The target was the substrate-binding protein of zinc uptake complex component A, from Bacillales.

Target sequence: MNVDPHVWLDPIRSVTVAENIKNVLVELDPDNKEEFEKNFNNLKNDLEELDTEFNNMVNGSKNNTFIVSHSAYGYWEGVYGLNKIGISGLYPTDEPSHKELIETISLVKENNLQYIYFEPNLTNKVAKAVKNETGAETLTLQNLESISKKDQDSNEDYFSIMRKNIESLKQELN

Starting minibinder sequence: MKKLPKEIREFFRELRKLDPEEQVEYIKKFSGPMNPDFKEFLKALLKGEISLIDVMIGKVPEKAEKLLRKAAKRAKEAQ

Co-folded model of the target and the binder:
């Protein structure tokens, strides 16, 4: 199956899952219905607020295109109307090959882009090489396949990390 | 920081692939009378004692670890 597994990058799909869990629990344990509904509505409100913040950033943007070294962000295309360009063979820890640099330079110029997006493990060596060869700066996005130990130690959660993603994207799209 | 037990990870992996109507039936199948520990786990999610979003990305909080281990054991025994 070639379904993008990163459904958690769409906050509204998470509301649907939570609602279905809530509906089953209300059926199985009706004495706690009011508590289940209250907690679901709180979670729903938080997820909808995040979705609104994402839409507001995109609606205020002049551009919709970003280049990323990872293939995880497909849901943002359908949900928020972004245009994701993935570069095959562009890795955060390995210097890009000559072929990958030529492809990247072409895409940056064709789309008038300022940034290339990587995972947070991007090394200074690769960032410098990319900047020197393509002219584009580097920024990061997190696909939330896992929350890093650093983020857990800093009390980061899904919401705070998603808000960091929104701010990171805003720099290219604005 | 620990991964969710295998049976619980598989539950959420399959749940995310399903249309909304199918999700309800799948949750009921897993939460049947023969797995009261899984029912208690879902109640903890809805009471906010365990973050639903963290669980969907495969993480188990220390606070819920004992409950989750029990739910997984019952799910394995029930096949």
């Amino acid at each position: 199956m070639n379904v993008d597994p990163h459904v958690w990058l769409d906050p509204i799909r998470s509301v649907t899952v939570a609602e279905n869990i809530k509906n089953v629990l209300v059926e199985l344990d009706p004495d706690n219905k009011e508590e289940f509904e209250k907690n679901f509505n709180n979670l729903k409100n938080d997820l909808e607020e995040l979705d609104t913040e994402f839409n507001n950033m995109v609606n205020g943007s002049k551009n919709n295109t970003f280049i990323v070294s990872h293939s995880a962000y497909g849901y943002w295309e359908g949900v928020y109307g972004l245009n994701k360009i993935g570069i095959s063979g562009l890795y955060p820890t390995d210097e890009p090959s000559h072929k990958e640099l030529i492809e990247t330079i072409s895409l940056v110029k064709e789309n008038n882009l300022q940034y290339i997006y990587f995972e947070p493990n991007l090394t200074n060596k690769v960032a410098k090489a990319v900047k020197n060869e393509t002219g584009a700066e580097t920024l990061t996005l997190q696909n939330l396949e896992s929350i890093s130990k650093k983020d857990q130690d800093s009390n980061e959660d899904y919401f705070s990390i998603m808000r960091k993603n929104i701010e990171s994207l805003k720099q290219e799209l604005n | 920081m620990k991964k969710l037990p295998k049976e619980i990870r598989e539950f959420f992996r399959e749940l995310r692939k399903l249309d909304p109507e199918e999700q309800v039936e799948y949750i009921k199948k897993f939460s049947g009378p023969m797995n009261p520990d899984f029912k208690e786990f879902l109640k903890a999610l809805l009471k906010g004692e365990i973050s639903l979003i963290d669980v969907m990305i495969g993480k188990v909080p220390e606070k819920a670890e004992k409950l989750l281990r029990k739910a997984a054991k019952r799910a394995k025994e029930a096949q």

All structures and binding effects described here were predicted by computation, and none was measured.

## Trial 1: positions 23 and 28

The mutations p.Gln23His and p.Lys28Leu altered helix 2 of the starting binder, which could not be placed reliably on the target and so had no assignable contacts. The modelled interaction became weaker. The variant's placement was also uncertain, leaving no structural explanation, and the starting design remained the running best.

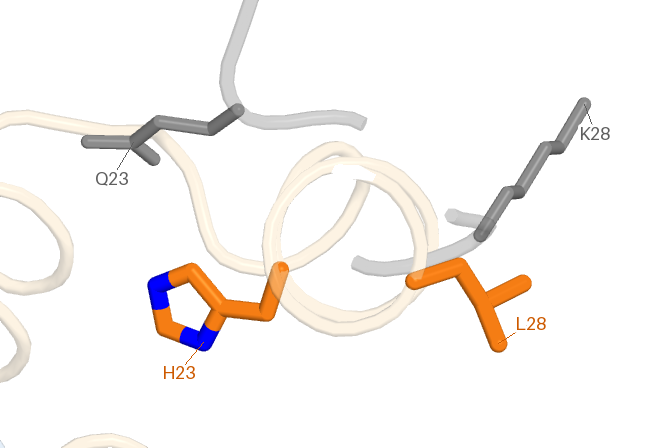
Mutations p.Gln23His and p.Lys28Leu, with the old binder overlaid on the new pose; old side chains are gray, new ones orange and target residues blue, though none is near enough to appear here. Each close-up shows one of several predicted models, with close polar atoms joined by dashes; a bond that most other predictions lack is treated as absent in the text.

## Trial 2: positions 23 and 47

Binder Gln23 and Lys47, neither with known partners, were replaced through p.Gln23Lys and p.Lys47Arg, the latter in helix 3. This pair weakened the modelled interaction and was discarded. It added positive charge, but without a dependable binding mode the loss could not be traced to that.

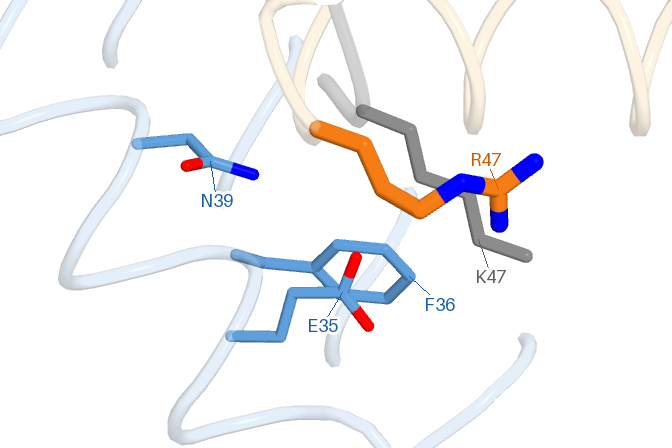
Mutation p.Lys47Arg beside target Glu35, Phe36 and Asn39.

## Trial 3: positions 42 and 47

The mutations p.Leu42Val and p.Lys47Ala shortened two side chains in binder helix 3 whose contacts were undetermined. A weaker modelled interaction resulted, and neither was kept. The complex remained too uncertain to show whether the smaller hydrophobic group or the lost charge mattered.

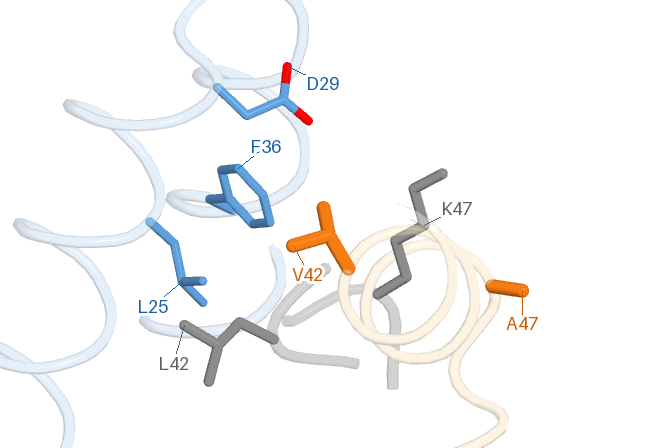
Mutations p.Leu42Val and p.Lys47Ala near target Leu25, Asp29 and Phe36, with the old binder overlaid on the new pose.

## Trial 4: positions 46 and 56

Two conservative hydrophobic exchanges, p.Leu46Val in binder helix 3 and p.Met56Leu in helix 4, replaced residues with no established partners. The modelled interaction was essentially unchanged. No credible docking arrangement emerged, and the starting design was retained.

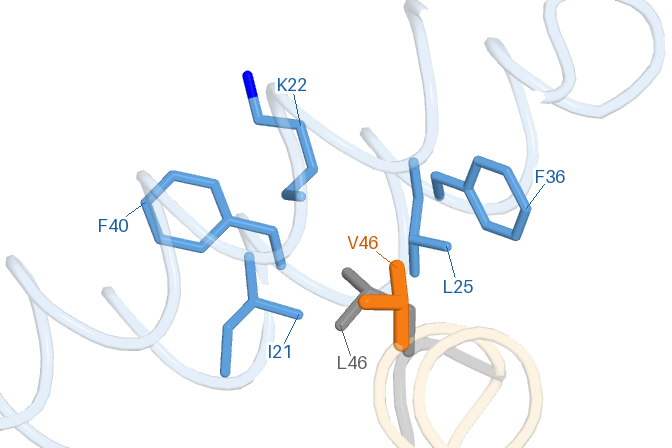
Mutation p.Leu46Val among target Ile21, Lys22, Leu25, Phe36 and Phe40.

## Trial 5: position 12

In binder helix 1, p.Phe12Lys exchanged an aromatic ring, whose contacts were unknown, for a flexible, charged chain. The modelled interaction weakened, and phenylalanine was kept. Removing a large hydrophobic group can disturb a small helical fold, but the unresolved complex offered no evidence on the cause.

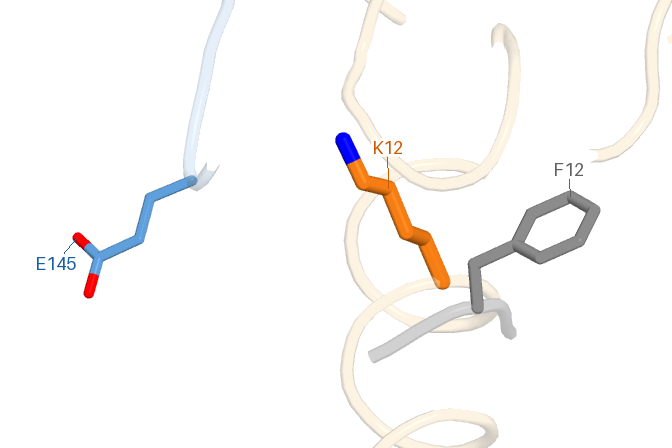
Mutation p.Phe12Lys near target Glu145, with the old binder overlaid on the new pose.

## Trial 6: positions 53 and 59

The mutation p.Ile53Ala in binder helix 4 was combined with p.Lys59Arg in the following loop; neither original residue had a defined position against the target. The modelled interaction grew much stronger, and this variant became the running best.

The binder now docked convincingly. Its Ala53 rested against target Phe159, while its Arg59 lay along target Ile147 and hydrogen-bonded to the backbone of target Ser154 and Glu156. Alanine may have allowed a closer approach, and arginine's guanidinium group is well suited to an exposed loop backbone, but their contributions could not be separated.

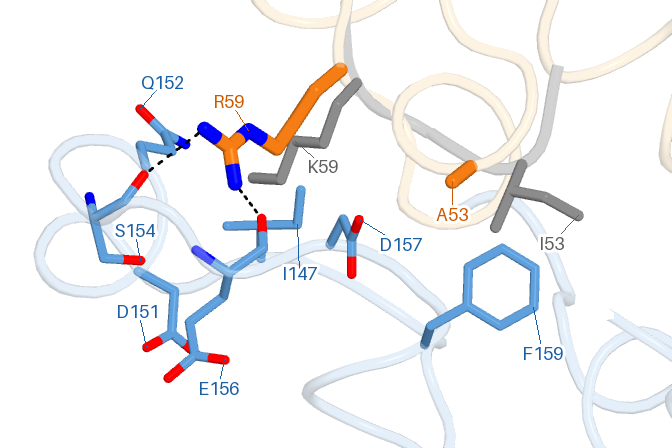
Mutations p.Ile53Ala and p.Lys59Arg near target Ile147, Ser154, Glu156 and Phe159, with the old binder overlaid on the new pose.

## Trial 7: position 57

The mutation p.Ile57Ala trimmed a residue in binder helix 4 that had touched target Ile147, Asp157, Tyr158 and Ile161. A much stronger modelled interaction followed, and the mutation was carried forward.

Binder Ala57 met target Trp8 instead. Binder Met1 gained packing and a backbone hydrogen bond with target Gln152, and binder Lys47 formed a salt bridge with target Glu35. Meanwhile, binder Arg16 left target Trp8, and binder Leu52 left target Leu43. Such scattered changes suggested that removing the branched side chain let the whole binder settle differently.

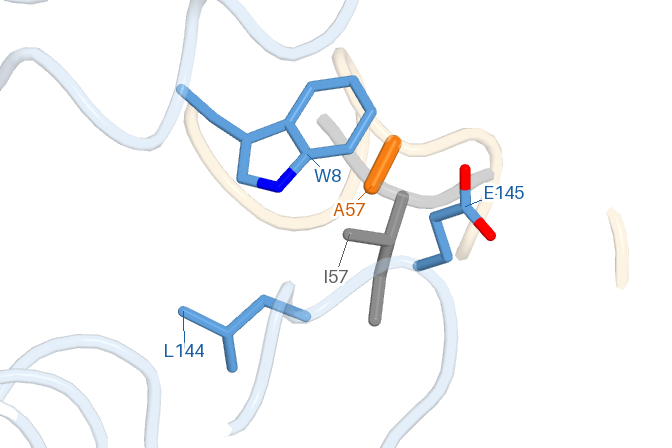
Mutation p.Ile57Ala near target Trp8, Leu144 and Glu145, with the old binder overlaid on the new pose.

## Trial 8: position 1

At the binder's amino terminus, p.Met1Ile replaced the methionine that had rested on target Gln152 and bonded to it through the backbone. There was no appreciable change in the modelled interaction, so the running best stood. Isoleucine preserved the packing without the hydrogen bond, suggesting that this bond contributed little.

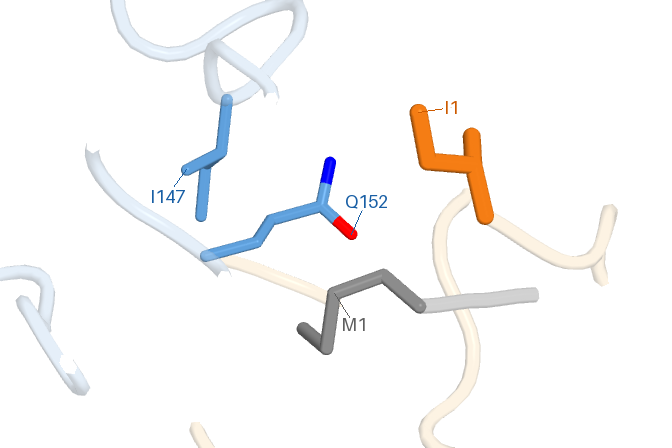
Mutation p.Met1Ile beside target Ile147 and Gln152.

## Trial 9: positions 28 and 42

The next mutations were p.Lys28Met and p.Leu42Ile. Binder Lys28 had lain across target Val24 and Glu27, forming a salt bridge with the glutamate, while binder Leu42 had contacted target Ile21 and Leu25. The modelled interaction became far weaker, and the pair was rejected.

The binder could no longer be positioned with confidence. Methionine cannot form a salt bridge, and isoleucine branches closer to the backbone than leucine does, so either change might have unsettled the fit against this target helix.

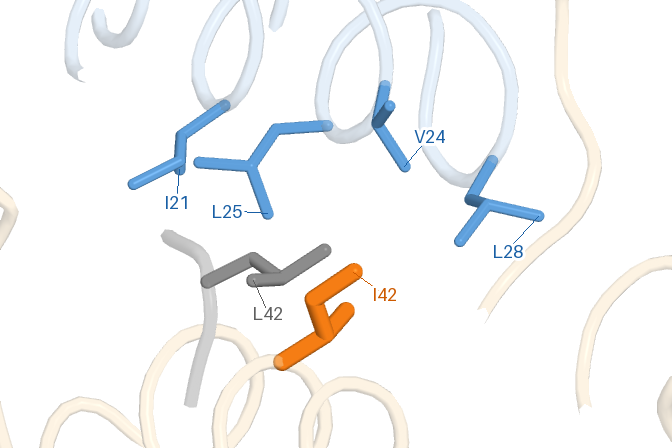
Mutation p.Leu42Ile facing target Ile21, Val24, Leu25 and Leu28.

## Trial 10: position 75

The mutation p.Ala75Ile enlarged a residue in binder helix 5 that had made no persistent contact with the target. It strengthened the modelled interaction and entered the running best.

Ile75 also stayed off the interface. However, binder Val24 reached the target's own Val24 and binder Met56 reached target Val17, while binder Met1 parted from target Gln152. The benefit was presumably indirect, perhaps through altered packing among the binder's helices.

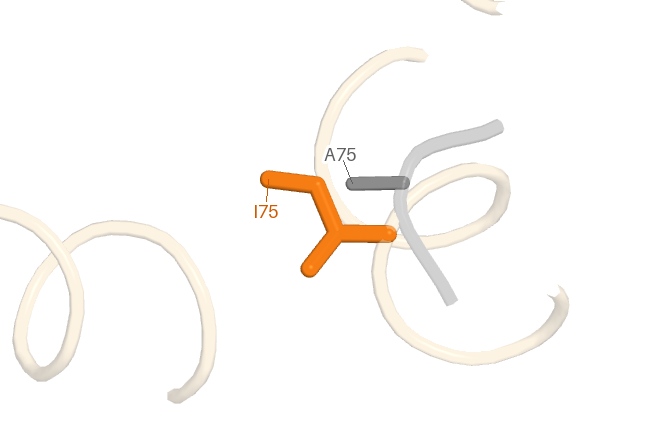
Mutation p.Ala75Ile, with no target residue near enough to be drawn.

## Trial 11: positions 16 and 39

Two exchanges preserved positive charge: p.Arg16Lys in binder helix 1, where arginine had touched target Val7, and p.Lys39Arg in helix 3, where lysine had formed a salt bridge with target Asp29. The modelled interaction held roughly steady, and neither was adopted.

Binder Lys16 still met target Val7, whereas binder Arg39 lost the bridge and only grazed target Leu25 and Leu28. The bridge therefore seemed dispensable, unless the other mutation had offset its loss.

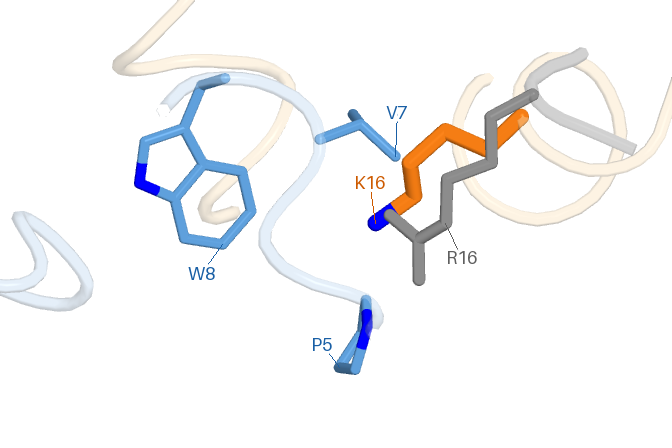
Mutation p.Arg16Lys near target Pro5, Val7 and Trp8.

## Trial 12: positions 42 and 46

The mutations p.Leu42Phe and p.Leu46Met altered adjacent turns of binder helix 3. Leu42 had covered target Ile21 and Leu25, and Leu46 had nestled among target Ala18, Lys22, Phe36, Asn39 and Phe40. Together they made the modelled interaction much weaker, and both leucines were retained.

Binder Phe42 kept the same partners. Binder Met46 touched target Ile21, Lys22, Leu25 and Phe36 and made a backbone hydrogen bond to target Asn39, but no longer reached Ala18 or Phe40. Despite gains elsewhere, binder Val24, Lys28 and Lys39 lost packing against target Val24, Glu27 and Asp29, respectively. The altered shapes probably displaced neighbouring parts of the interface, implying that hydrophobicity alone was insufficient here.

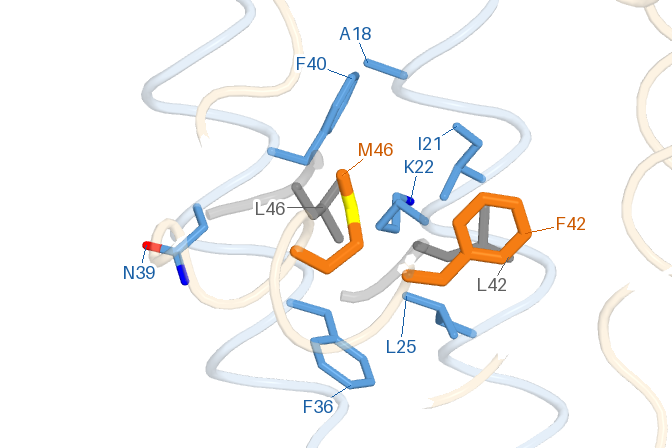
Mutations p.Leu42Phe and p.Leu46Met against target Ile21, Leu25, Phe36, Asn39 and Phe40.

## Trial 13: positions 28 and 53

Here p.Lys28Thr removed the binder lysine that had engaged target Val24 and Glu27, and p.Ala53Met lengthened a residue that by now sat against target Tyr158. The modelled interaction weakened sharply, leaving the running best in place.

Binder Thr28 scarcely reached the lysine's former partners and made no salt bridge. Binder Met53 extended among target Trp8, Ser14, Leu47, Tyr158 and Phe159, but binder Leu52 shifted from target Ser14 to Ala18, and binder Arg59 lost a hydrogen bond to the backbone of target Glu145. Crowding around helix 4, the missing charge, or both could have outweighed the wider contact.

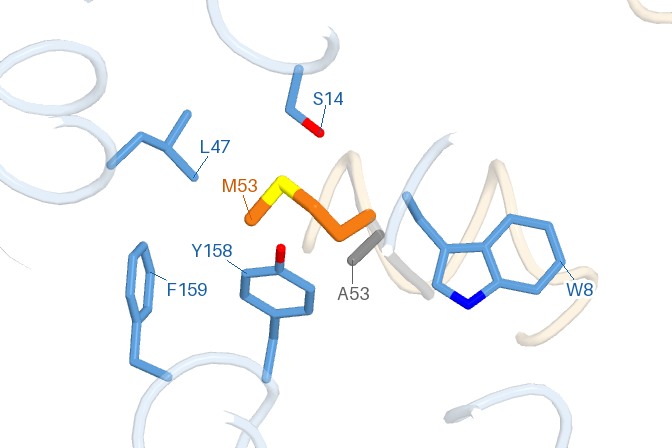
Mutation p.Ala53Met among target Trp8, Ser14, Leu47, Tyr158 and Phe159.

## Trial 14: positions 27 and 39

The mutation p.Ile27Lys replaced a residue in binder helix 2 seated on target Asn20, Ile21 and Val24, while p.Lys39Met removed the charge paired with target Asp29. The result was a far weaker modelled interaction, and the variant was set aside.

Binder Lys27 hydrogen-bonded to the backbone of target Asn20 and still touched Val24, but lost Ile21; binder Met39 turned to target Leu25 and Leu28. Binder Pro20 and Gln23 also lost contacts around target Thr16 and Asn20. Since the Asp29 bridge had disappeared without evident cost in trial 11, placing a charge on a largely nonpolar patch was the likelier cause, although it was not tested alone.

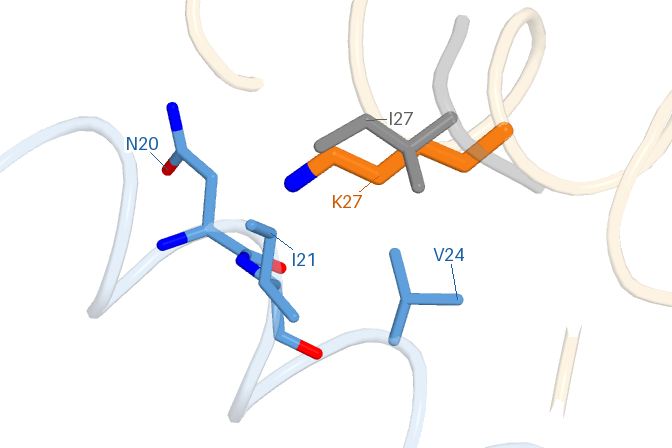
Mutation p.Ile27Lys against target Asn20, Ile21 and Val24.

## Trial 15: positions 16 and 28

Rings replaced two basic binder residues through p.Arg16Phe, at the contact with target Val7, and p.Lys28His, at the contact with target Val24 and Glu27. The modelled interaction was greatly weakened, and neither mutation was carried forward.

Binder Phe16 spread over target Val7, Arg13, Ser14 and Val17, while binder Met56 lost its contact with that same Val17. Binder His28 touched target Val24, Glu27 and Leu28, but offered the glutamate a hydrogen bond in place of a salt bridge. The phenyl ring may have competed with Met56 for space, and the mostly neutral histidine may have been a poorer partner for the carboxylate.

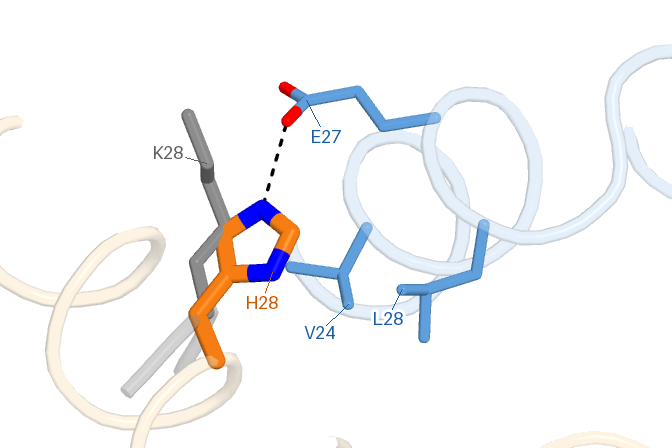
Mutation p.Lys28His beside target Val24, Glu27 and Leu28.

## Trial 16: positions 24 and 27

The mutations p.Val24Phe and p.Ile27Gln changed neighbouring residues on binder helix 2. Both had contacted target Asn20 and Val24, and the isoleucine had also reached target Ile21. The modelled interaction again became much weaker, so the original residues stayed.

Binder Phe24 met only target Asn23, and binder Gln27, like lysine before it, failed to reach target Ile21. Binder Gln23 and Lys28 lost packing against target Asn20 and Val24, respectively. Compact aliphatic side chains apparently fitted between these helices better than a bulky ring combined with a polar amide.

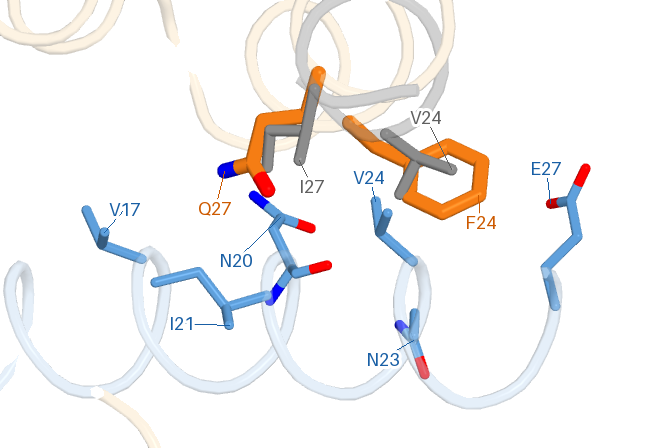
Mutations p.Val24Phe and p.Ile27Gln facing target Asn20, Ile21, Asn23 and Val24.

## Trial 17: positions 16 and 51

The mutation p.Arg16Thr shortened the binder residue touching target Val7, and p.Ser51Leu replaced a loop serine that had only brushed target Tyr158. The modelled interaction became stronger, and both mutations joined the running best.

Binder Thr16 maintained the contact with target Val7, and binder Leu51 leaned against target Asp157. Binder Met56 also reached target Val7, Leu52 moved from target Val17 to Ala18, and Met1 regained its backbone hydrogen bond to target Gln152. Threonine may have left room for Met56 while leucine added contact surface, but neither could be credited individually.

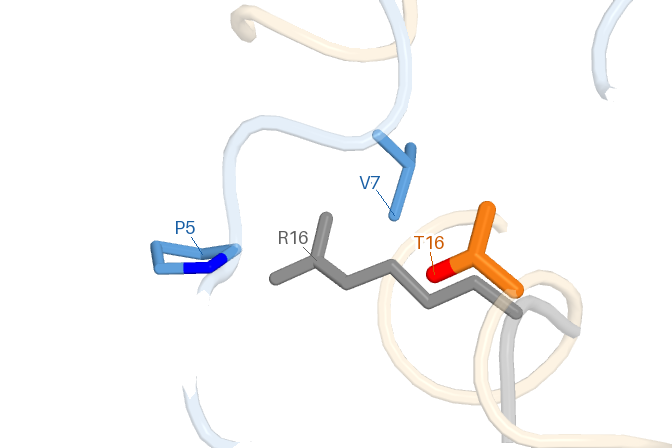
Mutation p.Arg16Thr beside target Pro5 and Val7.

## The overall best design

The design from trial 17 was the overall best, carrying p.Arg16Thr, p.Ser51Leu, p.Ile53Ala, p.Ile57Ala, p.Lys59Arg and p.Ala75Ile. Its interface was confidently predicted, and its modelled interaction was far stronger than that of the starting design.

Final minibinder sequence: MKKLPKEIREFFRELTKLDPEEQVEYIKKFSGPMNPDFKEFLKALLKGEILLADVMAGRVPEKAEKLLRKAAKRIKEAQ

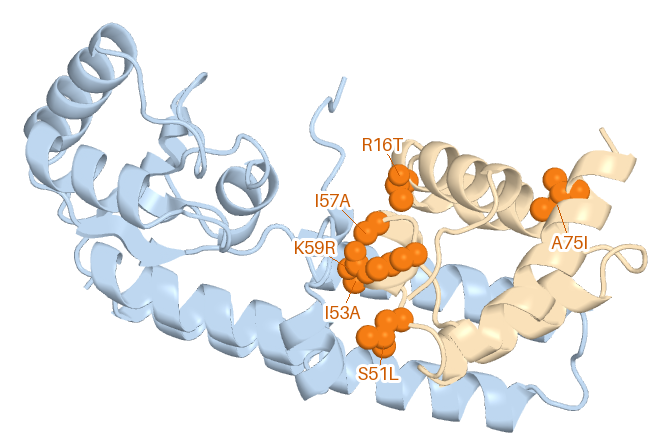
The final complex, with the target in pale blue, the binder in pale orange and the side chains that differ from the start as orange spheres.

## What the predictions favoured

Along the target helix bearing Asn20, Ile21, Val24 and Leu25, the predictions favoured aliphatic side chains of moderate size: binder Val24, Ile27 and Leu42, with Leu46 reaching target Phe36 and Phe40. Polar contacts bordered this patch, with binder Gln23 and the Pro20 backbone hydrogen-bonded to target Asn20, and binder Lys28 paired with target Glu27. Every variant lacking Lys28 had a weaker modelled interaction, though each carried a second mutation. The bridge from binder Lys39 to target Asp29 appeared less important.

Near target Trp8 and Tyr158, small residues were preferred, namely alanine at binder positions 57 and 53; position 57 provided the clearest evidence from a single mutation. The predictions also favoured binder Arg59, which ended up bonded to the backbone of target Leu144 and Glu145, the combination of binder Thr16 and Leu51, and binder Ile75 away from the interface.

The changes to avoid, judged mostly from paired mutations, were aromatic rings at binder positions 16, 24 and 42, polar or charged residues at 27, methionine at 46 or 53, and lysine at 12. A side chain that touched more of the target did not necessarily strengthen predicted binding, particularly when its neighbours lost their own contacts.